The target was a DUF3861 domain-containing protein from Bacteroidota.

Target sequence: MKKGNHYKITLEQTKLLDEKAPLQTPIVLEFMNHDEIFKIIEMIKSKNPFDDENQSVEFALGLKLFLEVVMKNKEHPLFEELIPAIKTFMPKLKGSLK

Starting antibody Fv, numbered sequentially along each chain: VH: QVQLQESGPGLVKPSETLSLTCTVSGFPVFLYFLHWVRQAPGKGLEWLGVIKSIFSAEYNTPFTSRLTISVDTSKNQFSLKLSSVTAADTAVYYCAREYNDALDHWGQGTLVTVSS VL: EIVLTQSPDFQSVTPKEKVTITCRASQSVDNGLHWYQQKPDQSPKLLIKHASTLVSGIPSRFSGSGSGTDFTLTINSLEAEDAATYYCQQSDSWPYTFGQGTKLEIK

Here is the predicted structure of the unmutated complex.
Amino acid sequence: MKKGNHYKITLEQTKLLDEKAPLQTPIVLEFMNHDEIFKIIEMIKSKNPFDDENQSVEFALGLKLFLEVVMKNKEHPLFEELIPAIKTFMPKLKGSLK
Amino acid sequence: QVQLQESGPGLVKPSETLSLTCTVSGFPVFLYFLHWVRQAPGKGLEWLGVIKSIFSAEYNTPFTSRLTISVDTSKNQFSLKLSSVTAADTAVYYCAREYNDALDHWGQGTLVTVSS
Amino acid sequence: EIVLTQSPDFQSVTPKEKVTITCRASQSVDNGLHWYQQKPDQSPKLLIKHASTLVSGIPSRFSGSGSGTDFTLTINSLEAEDAATYYCQQSDSWPYTFGQGTKLEIK
Repeated sequence: MKKGNHYKITLEQTKLLDEKAPLQTPIVLEFMNHDEIFKIIEMIKSKNPFDDENQSVEFALGLKLFLEVVMKNKEHPLFEELIPAIKTFMPKLKGSLK
Repeated sequence: QVQLQESGPGLVKPSETLSLTCTVSGFPVFLYFLHWVRQAPGKGLEWLGVIKSIFSAEYNTPFTSRLTISVDTSKNQFSLKLSSVTAADTAVYYCAREYNDALDHWGQGTLVTVSS
Repeated sequence: EIVLTQSPDFQSVTPKEKVTITCRASQSVDNGLHWYQQKPDQSPKLLIKHASTLVSGIPSRFSGSGSGTDFTLTINSLEAEDAATYYCQQSDSWPYTFGQGTKLEIK
């Protein structure tokens, strides 16, 4: 069994506040993640912590993308002050999904 | 100074649960894959499993029904529980950190004996 | 599951000689093959990662080569302190697996 799950995200603009501005070309991102992200999305949706299923999806996907960047850039000074907060946040998140 | 240290009871009775904790210093556990490996007396190394995140672990096939690996990111610890042990589970147990695909730092190991 | 088979199981070697240990994988692991040294009553120690990359602090007499299924650990000009058991390990696929080990003794 190979390591990692492979994903593709497409981000499209559908409407802008400036109604006259042209829409940008979609961003296509291919990436690998060690987690099964769809299972995480369903787990968070089932608890519905924000009383909005769309926010559960946004949170789960955003969390996984962000943490993967932190994990790949462990020593980057941008993340230095954030590391202690992540350490305490993750057990709280785990507990809320039980 | 990266350090890993195994702790837990050295003697466990058959059919009970073996429980070990790895206490880590010098790096935050949530940034790394963290492994358990064991070695029966006079035998080779046997990979048991890995905790990859608070969401997922991988276990070696013979252990999928009896092994749980978990992580506590705030205590900077991860743990092993192996249920229904027999004498075949007598071994030195190591925790180890994965960095760039290789197990670059290991604990000193702790002997666990399964005996009546 | 990927089986790693080391050769030889045991070797008695004179100091200053060249030692070659092989590891054969049951299927390709690309360069996801690593070598460890374990001395009696000690934890394993990473020597070489990704088939050929020498870990910082490891003596240059150690080298590794190979890719895919066939890998070699070489010790050029063996020292007495190199008496140990050597393991290969693959990280290409779950579960991770170790070779059975090669015990190296000094004559």

All structures and binding outcomes described here were predicted by computation, and none was measured.

## Variant 1: VH P28D and VL W94Y

The first variant combined VH P28D in CDR-H1 with VL W94Y in CDR-L3, and it scored above the starting design. The proline had rested against target I83, whereas the aspartate lay against nearby K87 and formed a salt bridge with it. At VL 94, tyrosine kept the tryptophan's contact with target K3, although a backbone hydrogen bond to target M1 disappeared.

Pairing a negative side chain with a lysine was a plausible source of the gain, but neither mutation was tested alone. Both were carried forward into the running best.

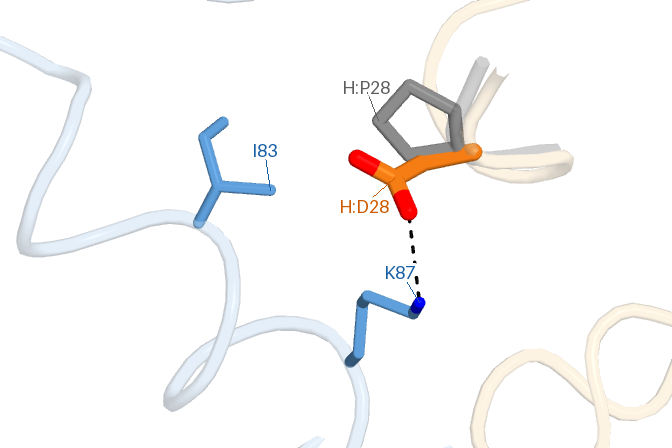
VH P28D beside target I83 and K87, with the old side chain in gray, the new one in orange and target residues in blue. The close-ups each come from a single predicted structure, whose polar contacts are dashed; a bond that most other predictions lack is treated as absent in the text.

## Variant 2: VH F30L and VH S56T

Together, VH F30L in CDR-H1 and VH S56T in CDR-H2 were predicted to boost binding. Leucine covered the same helical patch as phenylalanine had, made up of target I83, I86 and K87. Threonine retained a hydroxyl group and the hydrogen bond to target D35.

Each mutation therefore changed shape while preserving its basic chemistry, and the unchanged partners did not explain the improvement. Both joined the running best.

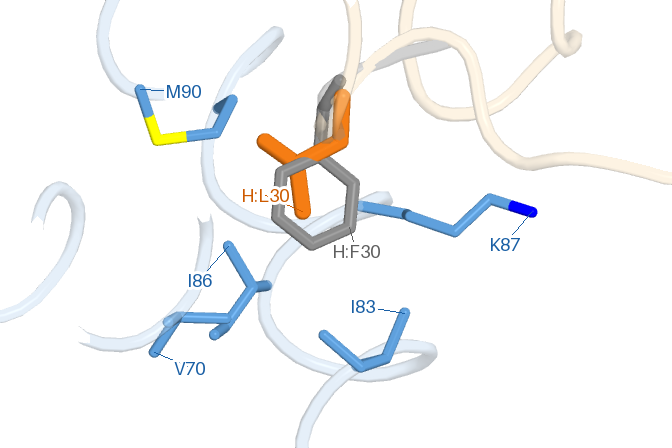
VH F30L with target V70, I83, I86, K87 and M90.

## Variant 3: VH S53N and VL D92E

With VH S53N in CDR-H2 and VL D92E in CDR-L3, predicted affinity was much lower than for the running best. Asparagine still hydrogen-bonded to target D35, as serine had. Glutamate, however, lost the aspartate's salt bridge to target K2 and only grazed the target's N-terminus. Elsewhere, VH F55 lost contact with target D35, while VH I54 gained a backbone hydrogen bond to target K94.

Both substitutions added length, which may have upset closely spaced polar contacts. Keeping the same charge did not guarantee keeping a salt bridge. Neither mutation was retained.

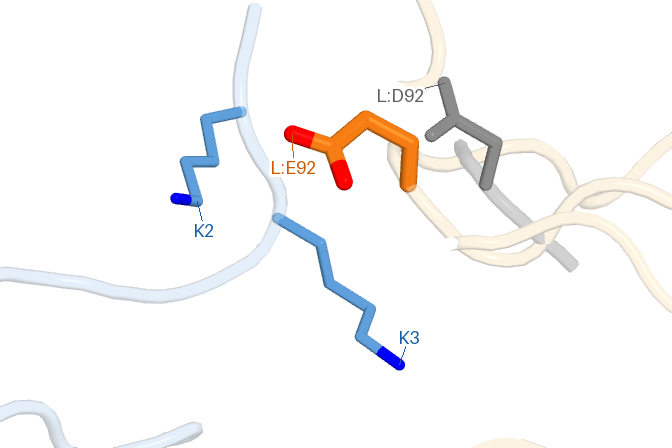
VL D92E near target K2 and K3.

## Variant 4: VH S53I and VL S93Y

Pairing VH S53I with VL S93Y in CDR-L3 gave a variant that scored far below the running best and was discarded. Its position on the target could not be modelled reliably, leaving only the old contacts to reason from.

VH S53 had hydrogen-bonded to target D35, which an isoleucine side chain cannot do. VL S93 had merely brushed target K2 and K3, though a tyrosine there would need much more room. Either the lost hydrogen bond or the added bulk could have been responsible.

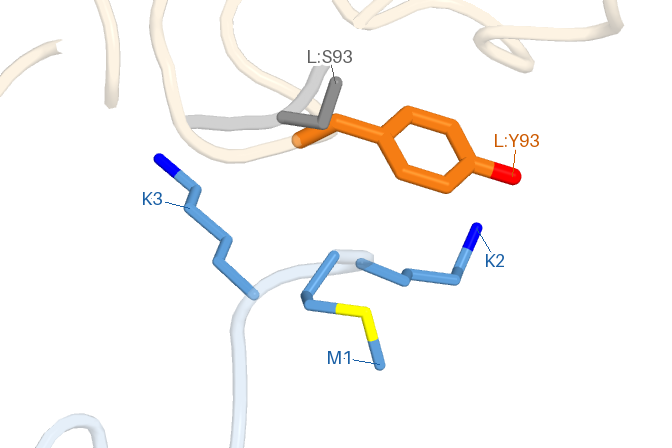
VL S93Y alongside target M1, K2 and K3.

## Variant 5: VH L30F and VH K52N

VH L30F restored the original phenylalanine while VH K52N altered CDR-H2, and the predicted effect was strongly negative. Phenylalanine met the same target residues as leucine. The lysine had lain against target H34 and hydrogen-bonded to its backbone, but the shorter asparagine did neither and only skimmed target M71.

The antibody also shifted. Despite some new contacts, it lost the hydrogen bonds from VH S53 to target D35 and from VH L31 to target K74. This suggested that the lysine's reach helped hold the loops in place, although its effect was not isolated. The running best stayed unchanged.

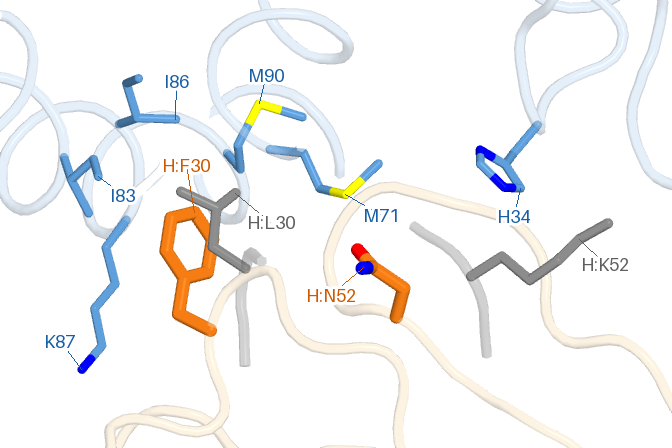
VH L30F and VH K52N with target H34, M71, I83, I86, K87 and M90.

## Variant 6: VH K52H and VH D101W

The combination of VH K52H and VH D101W, the latter in CDR-H3, was expected to hurt binding severely. No dependable bound arrangement emerged. Histidine is shorter than lysine and usually uncharged, so it may have failed to reproduce the bond to the backbone of target H34. Tryptophan, meanwhile, replaced the carboxylate that had formed a salt bridge with target K3. Both mutations were dropped.

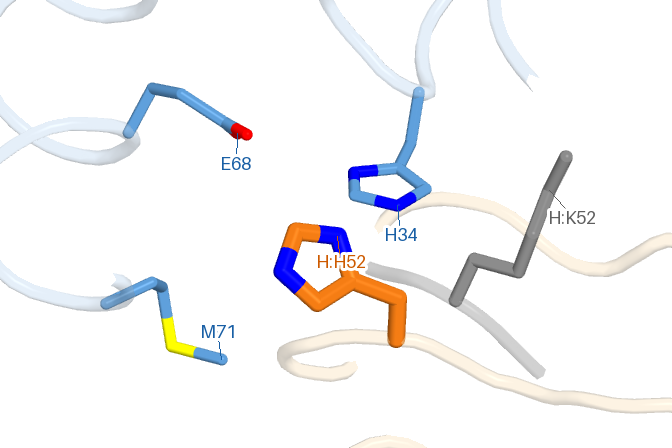
VH K52H near target H34, E68 and M71.

## Variant 7: VH F33Y and VH S53R

VH F33Y in CDR-H1 and VH S53R were together predicted to diminish binding sharply, and the model could not place this variant with confidence. VH F33 had nestled against target H34 and M71, where an added hydroxyl might have been buried without a partner.

Arginine could in principle pair with target D35, but it is far larger than the serine that already bonded there. Favorable charge may have counted for little without room for the side chain. Neither mutation was kept.

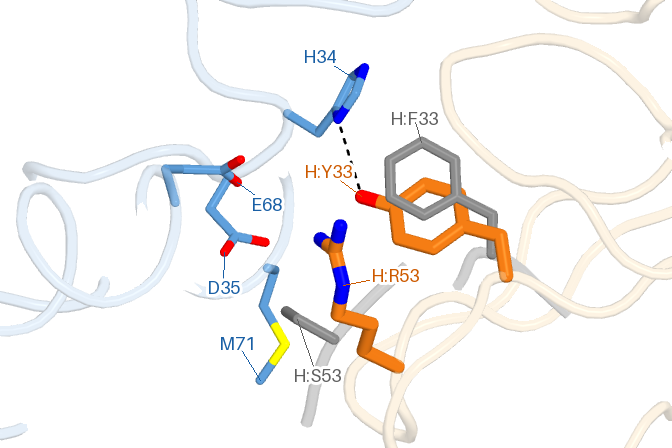
VH S53R and VH F33Y with target H34, D35, E68 and M71.

## Variant 8: VH K52G and VL S93K

The variant carrying VH K52G and VL S93K scored far below the running best, and its binding geometry was uncertain. Glycine removed the whole side chain that had engaged target H34. The new VL lysine put a positive charge where serine had lightly touched target K2 and K3, possibly causing repulsion.

The pair was rejected. Asparagine, histidine and glycine at VH 52 had now all accompanied large losses, pointing to a preference for lysine, though always with a second mutation present.

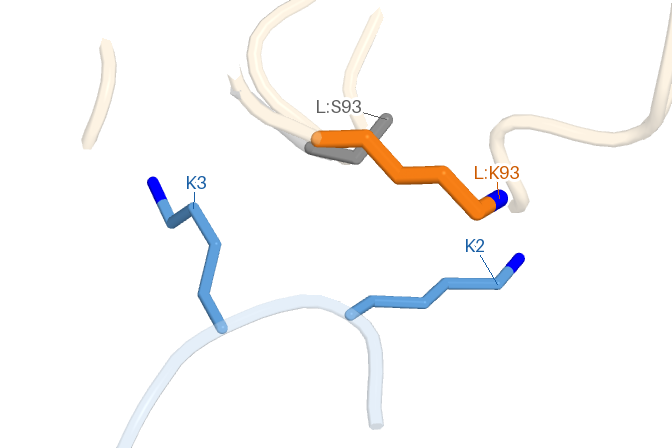
VL S93K near target K2 and K3, with the variant laid onto the earlier design's pose.

## Variant 9: VH L30Y and VL Y96Q

Predicted affinity was far lower with VH L30Y and the CDR-L3 mutation VL Y96Q, so both were set aside. There was no trustworthy complex to inspect. Previously, VL Y96 had both pressed against target K3 and hydrogen-bonded to it. Glutamine can form hydrogen bonds but offers no flat ring to support a lysine's carbon chain. At VH 30, tyrosine brought bulk and a polar tip that may have suited target I83 and I86 poorly.

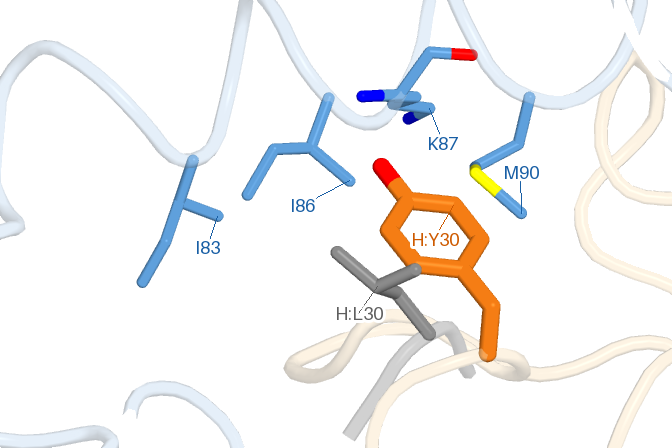
VH L30Y beside target I83, I86, K87 and M90.

## Variant 10: VH F33N and VH D101K

Introducing VH F33N with VH D101K had a large negative predicted effect and left the docking unresolved. Asparagine took away the aromatic surface that had met target H34 and M71. Lysine reversed the charge opposite target K3, replacing a salt bridge with likely repulsion. Either change offered a reasonable explanation, and neither went forward.

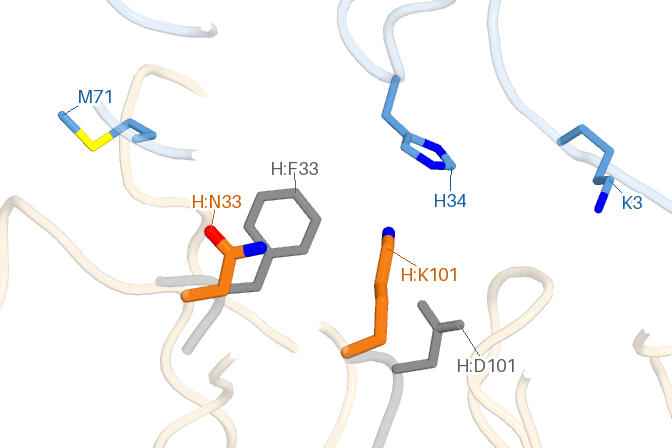
VH F33N and VH D101K with target K3, H34 and M71.

## Variant 11: VH L31E and VL S93E

Two glutamates, VH L31E in CDR-H1 and VL S93E, were expected to hurt binding greatly. Acids near target lysines might seem attractive, but this variant had no reliable modelled fit and was abandoned.

VH L31 had touched target K74 and I83 as well as making a backbone hydrogen bond to K74. A carboxylate may have been costly in that partly nonpolar setting. At VL 93, tyrosine, lysine and glutamate had each accompanied the replacement of a VH contact residue, so the position's own preference remained unclear.

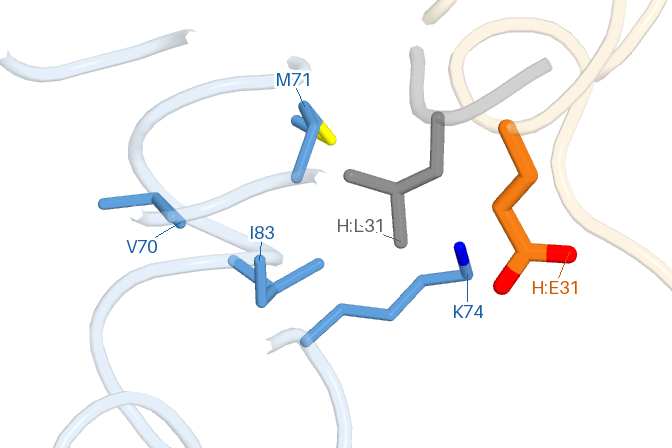
VH L31E among target V70, M71, K74 and I83.

## Variant 12: VH F55N and VL V29W

VH F55N in CDR-H2 plus VL V29W in CDR-L1 scored far below the running best, with no convincing placement on the target. VH F55 had contacted target D35, I40, M43, L63 and K64, a patch with substantial hydrophobic surface that a small amide would probably cover poorly. VL V29 had made no consistent target contact, but tryptophan could have distorted its loop. Both mutations were left behind.

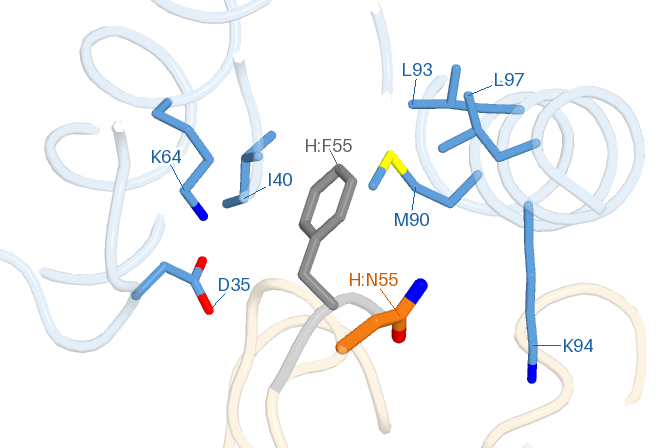
VH F55N, laid onto the earlier design's pose, with target D35, I40, K64, M90, L93, K94 and L97.

## Variant 13: VH Y32L and VL S28N

Combining VH Y32L in CDR-H1 with VL S28N in CDR-L1 was predicted to diminish binding substantially. The complex was too uncertain to reveal new contacts. VH Y32 had leaned on target K74, and leucine may have been a poor substitute because aromatic rings can interact favorably with both a lysine's chain and its charge. VL S28 had made only glancing contact with target K2, which gave little clue to its role. The running best kept its tyrosine and serine.

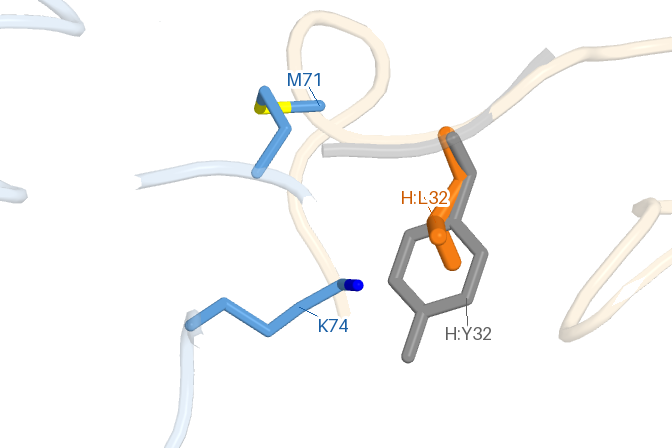
VH Y32L next to target M71 and K74.

## Variant 14: VH V29T and VH L34N

VH V29T and VH L34N, both in CDR-H1, were expected to help binding relative to the running best. Neither position made a persistent target contact before or after, and the only contact change noted was that VH L31 no longer touched target I83.

The contacts did not explain the gain. The more polar side chains may have altered how the loop was supported, but that was conjecture. Both mutations entered the running best.

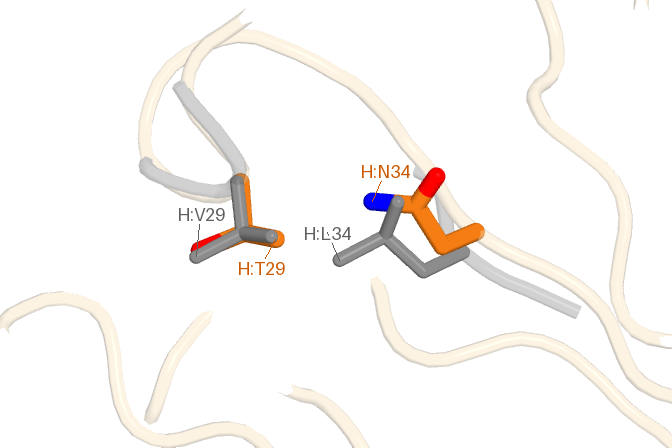
VH V29T and VH L34N, with no target residue close enough to be drawn.

## Variant 15: VH F55Y and VL Y94F

VH F55Y added a hydroxyl while VL Y94F removed one, and predicted affinity was much lower. In the running best, VH F55 now contacted target D35 and I40; tyrosine kept these and also reached target M43 and M90. VL F94 stayed against target K3 and regained the backbone hydrogen bond to target M1.

These added contacts did not account for the loss. One possibility was that the hydroxyl at VH 55 was unfavorable among nonpolar neighbors, and another was that the one at VL 94 had been useful. Neither mutation was adopted.

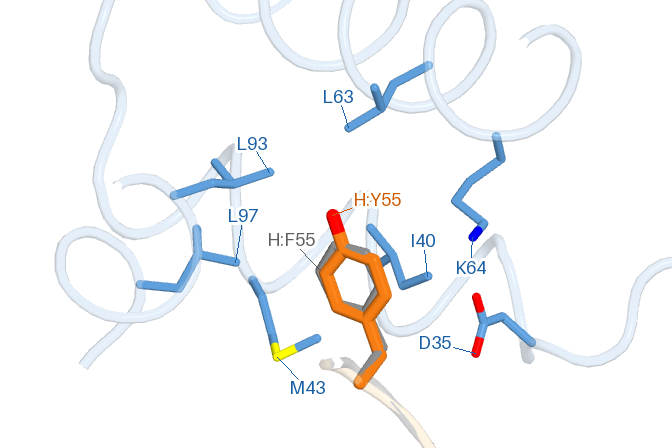
VH F55Y with target D35, I40, M43, L63, K64, L93 and L97.

## Variant 16: VH D28P and VL Y94W

VH D28P and VL Y94W restored two starting residues, and the variant scored far below the running best. It could not be docked with confidence. Proline removed the charge that had paired with target K87, while tryptophan put a larger ring where tyrosine had met target K3. The result supported the pair from variant 1 in a newer background, still without separating their contributions, and the reversions were discarded.

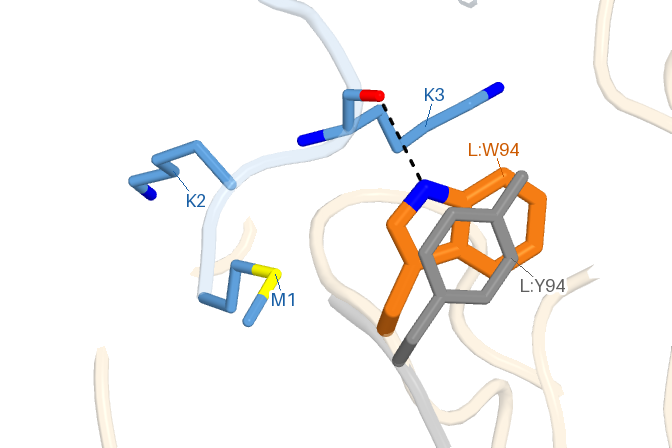
VL Y94W beside target M1, K2 and K3.

## The resulting design

The overall best was variant 14, which carried VH P28D, V29T, F30L, L34N and S56T together with VL W94Y. It scored far above the starting design, and its interface was predicted with moderate confidence.

Final sequence: VH: QVQLQESGPGLVKPSETLSLTCTVSGFDTLLYFNHWVRQAPGKGLEWLGVIKSIFTAEYNTPFTSRLTISVDTSKNQFSLKLSSVTAADTAVYYCAREYNDALDHWGQGTLVTVSS VL: EIVLTQSPDFQSVTPKEKVTITCRASQSVDNGLHWYQQKPDQSPKLLIKHASTLVSGIPSRFSGSGSGTDFTLTINSLEAEDAATYYCQQSDSYPYTFGQGTKLEIK

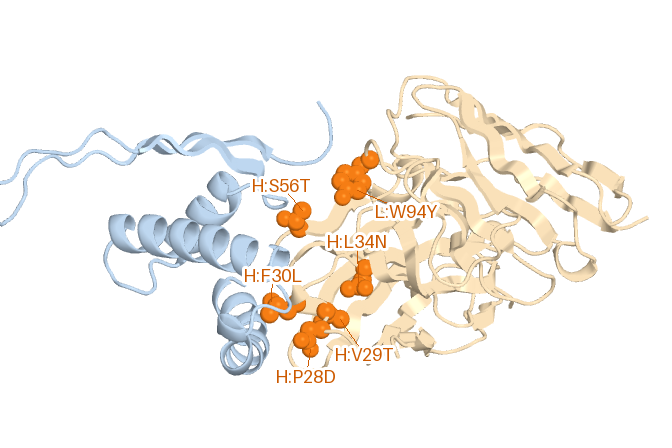
The whole final complex, with the target in pale blue, the binder in pale orange and side chains that differ from the start as orange spheres.

Because mutations always came in pairs, preferences at single positions remained inferences. Around the target's lysines, the predictions favored well-placed aspartates: VH D28 for K87, VH D101 for K3, and VL D30 and D92 for K2. They also favored tyrosines lying against lysines, with VH Y32 at target K74 and VL Y94 and Y96 at target K3. Framework residues VH T73 and S74, never varied, added hydrogen bonds to the backbone of target K87.

Along the target's helices, the favored side chains were hydrophobic: VH L30 against I86, VH L31 along K74, VH F33 against M71 and the loop residue H34, VH F55 against I40, and the untested VH I54 against M90. For the target's H34 and D35 loop, the predictions preferred a long lysine at VH 52 and small hydroxyl-bearing residues at VH 53 and 56.

The changes to avoid, by these predictions, were enlarging VH 53, replacing VH K52, adding polar groups at VH 30, 31, 33 or 55, and removing the rings or acids that met the target's lysines. Even lengthening an aspartate to glutamate coincided with a lost salt bridge, so the modelled interface appeared to need matching reach as well as matching charge.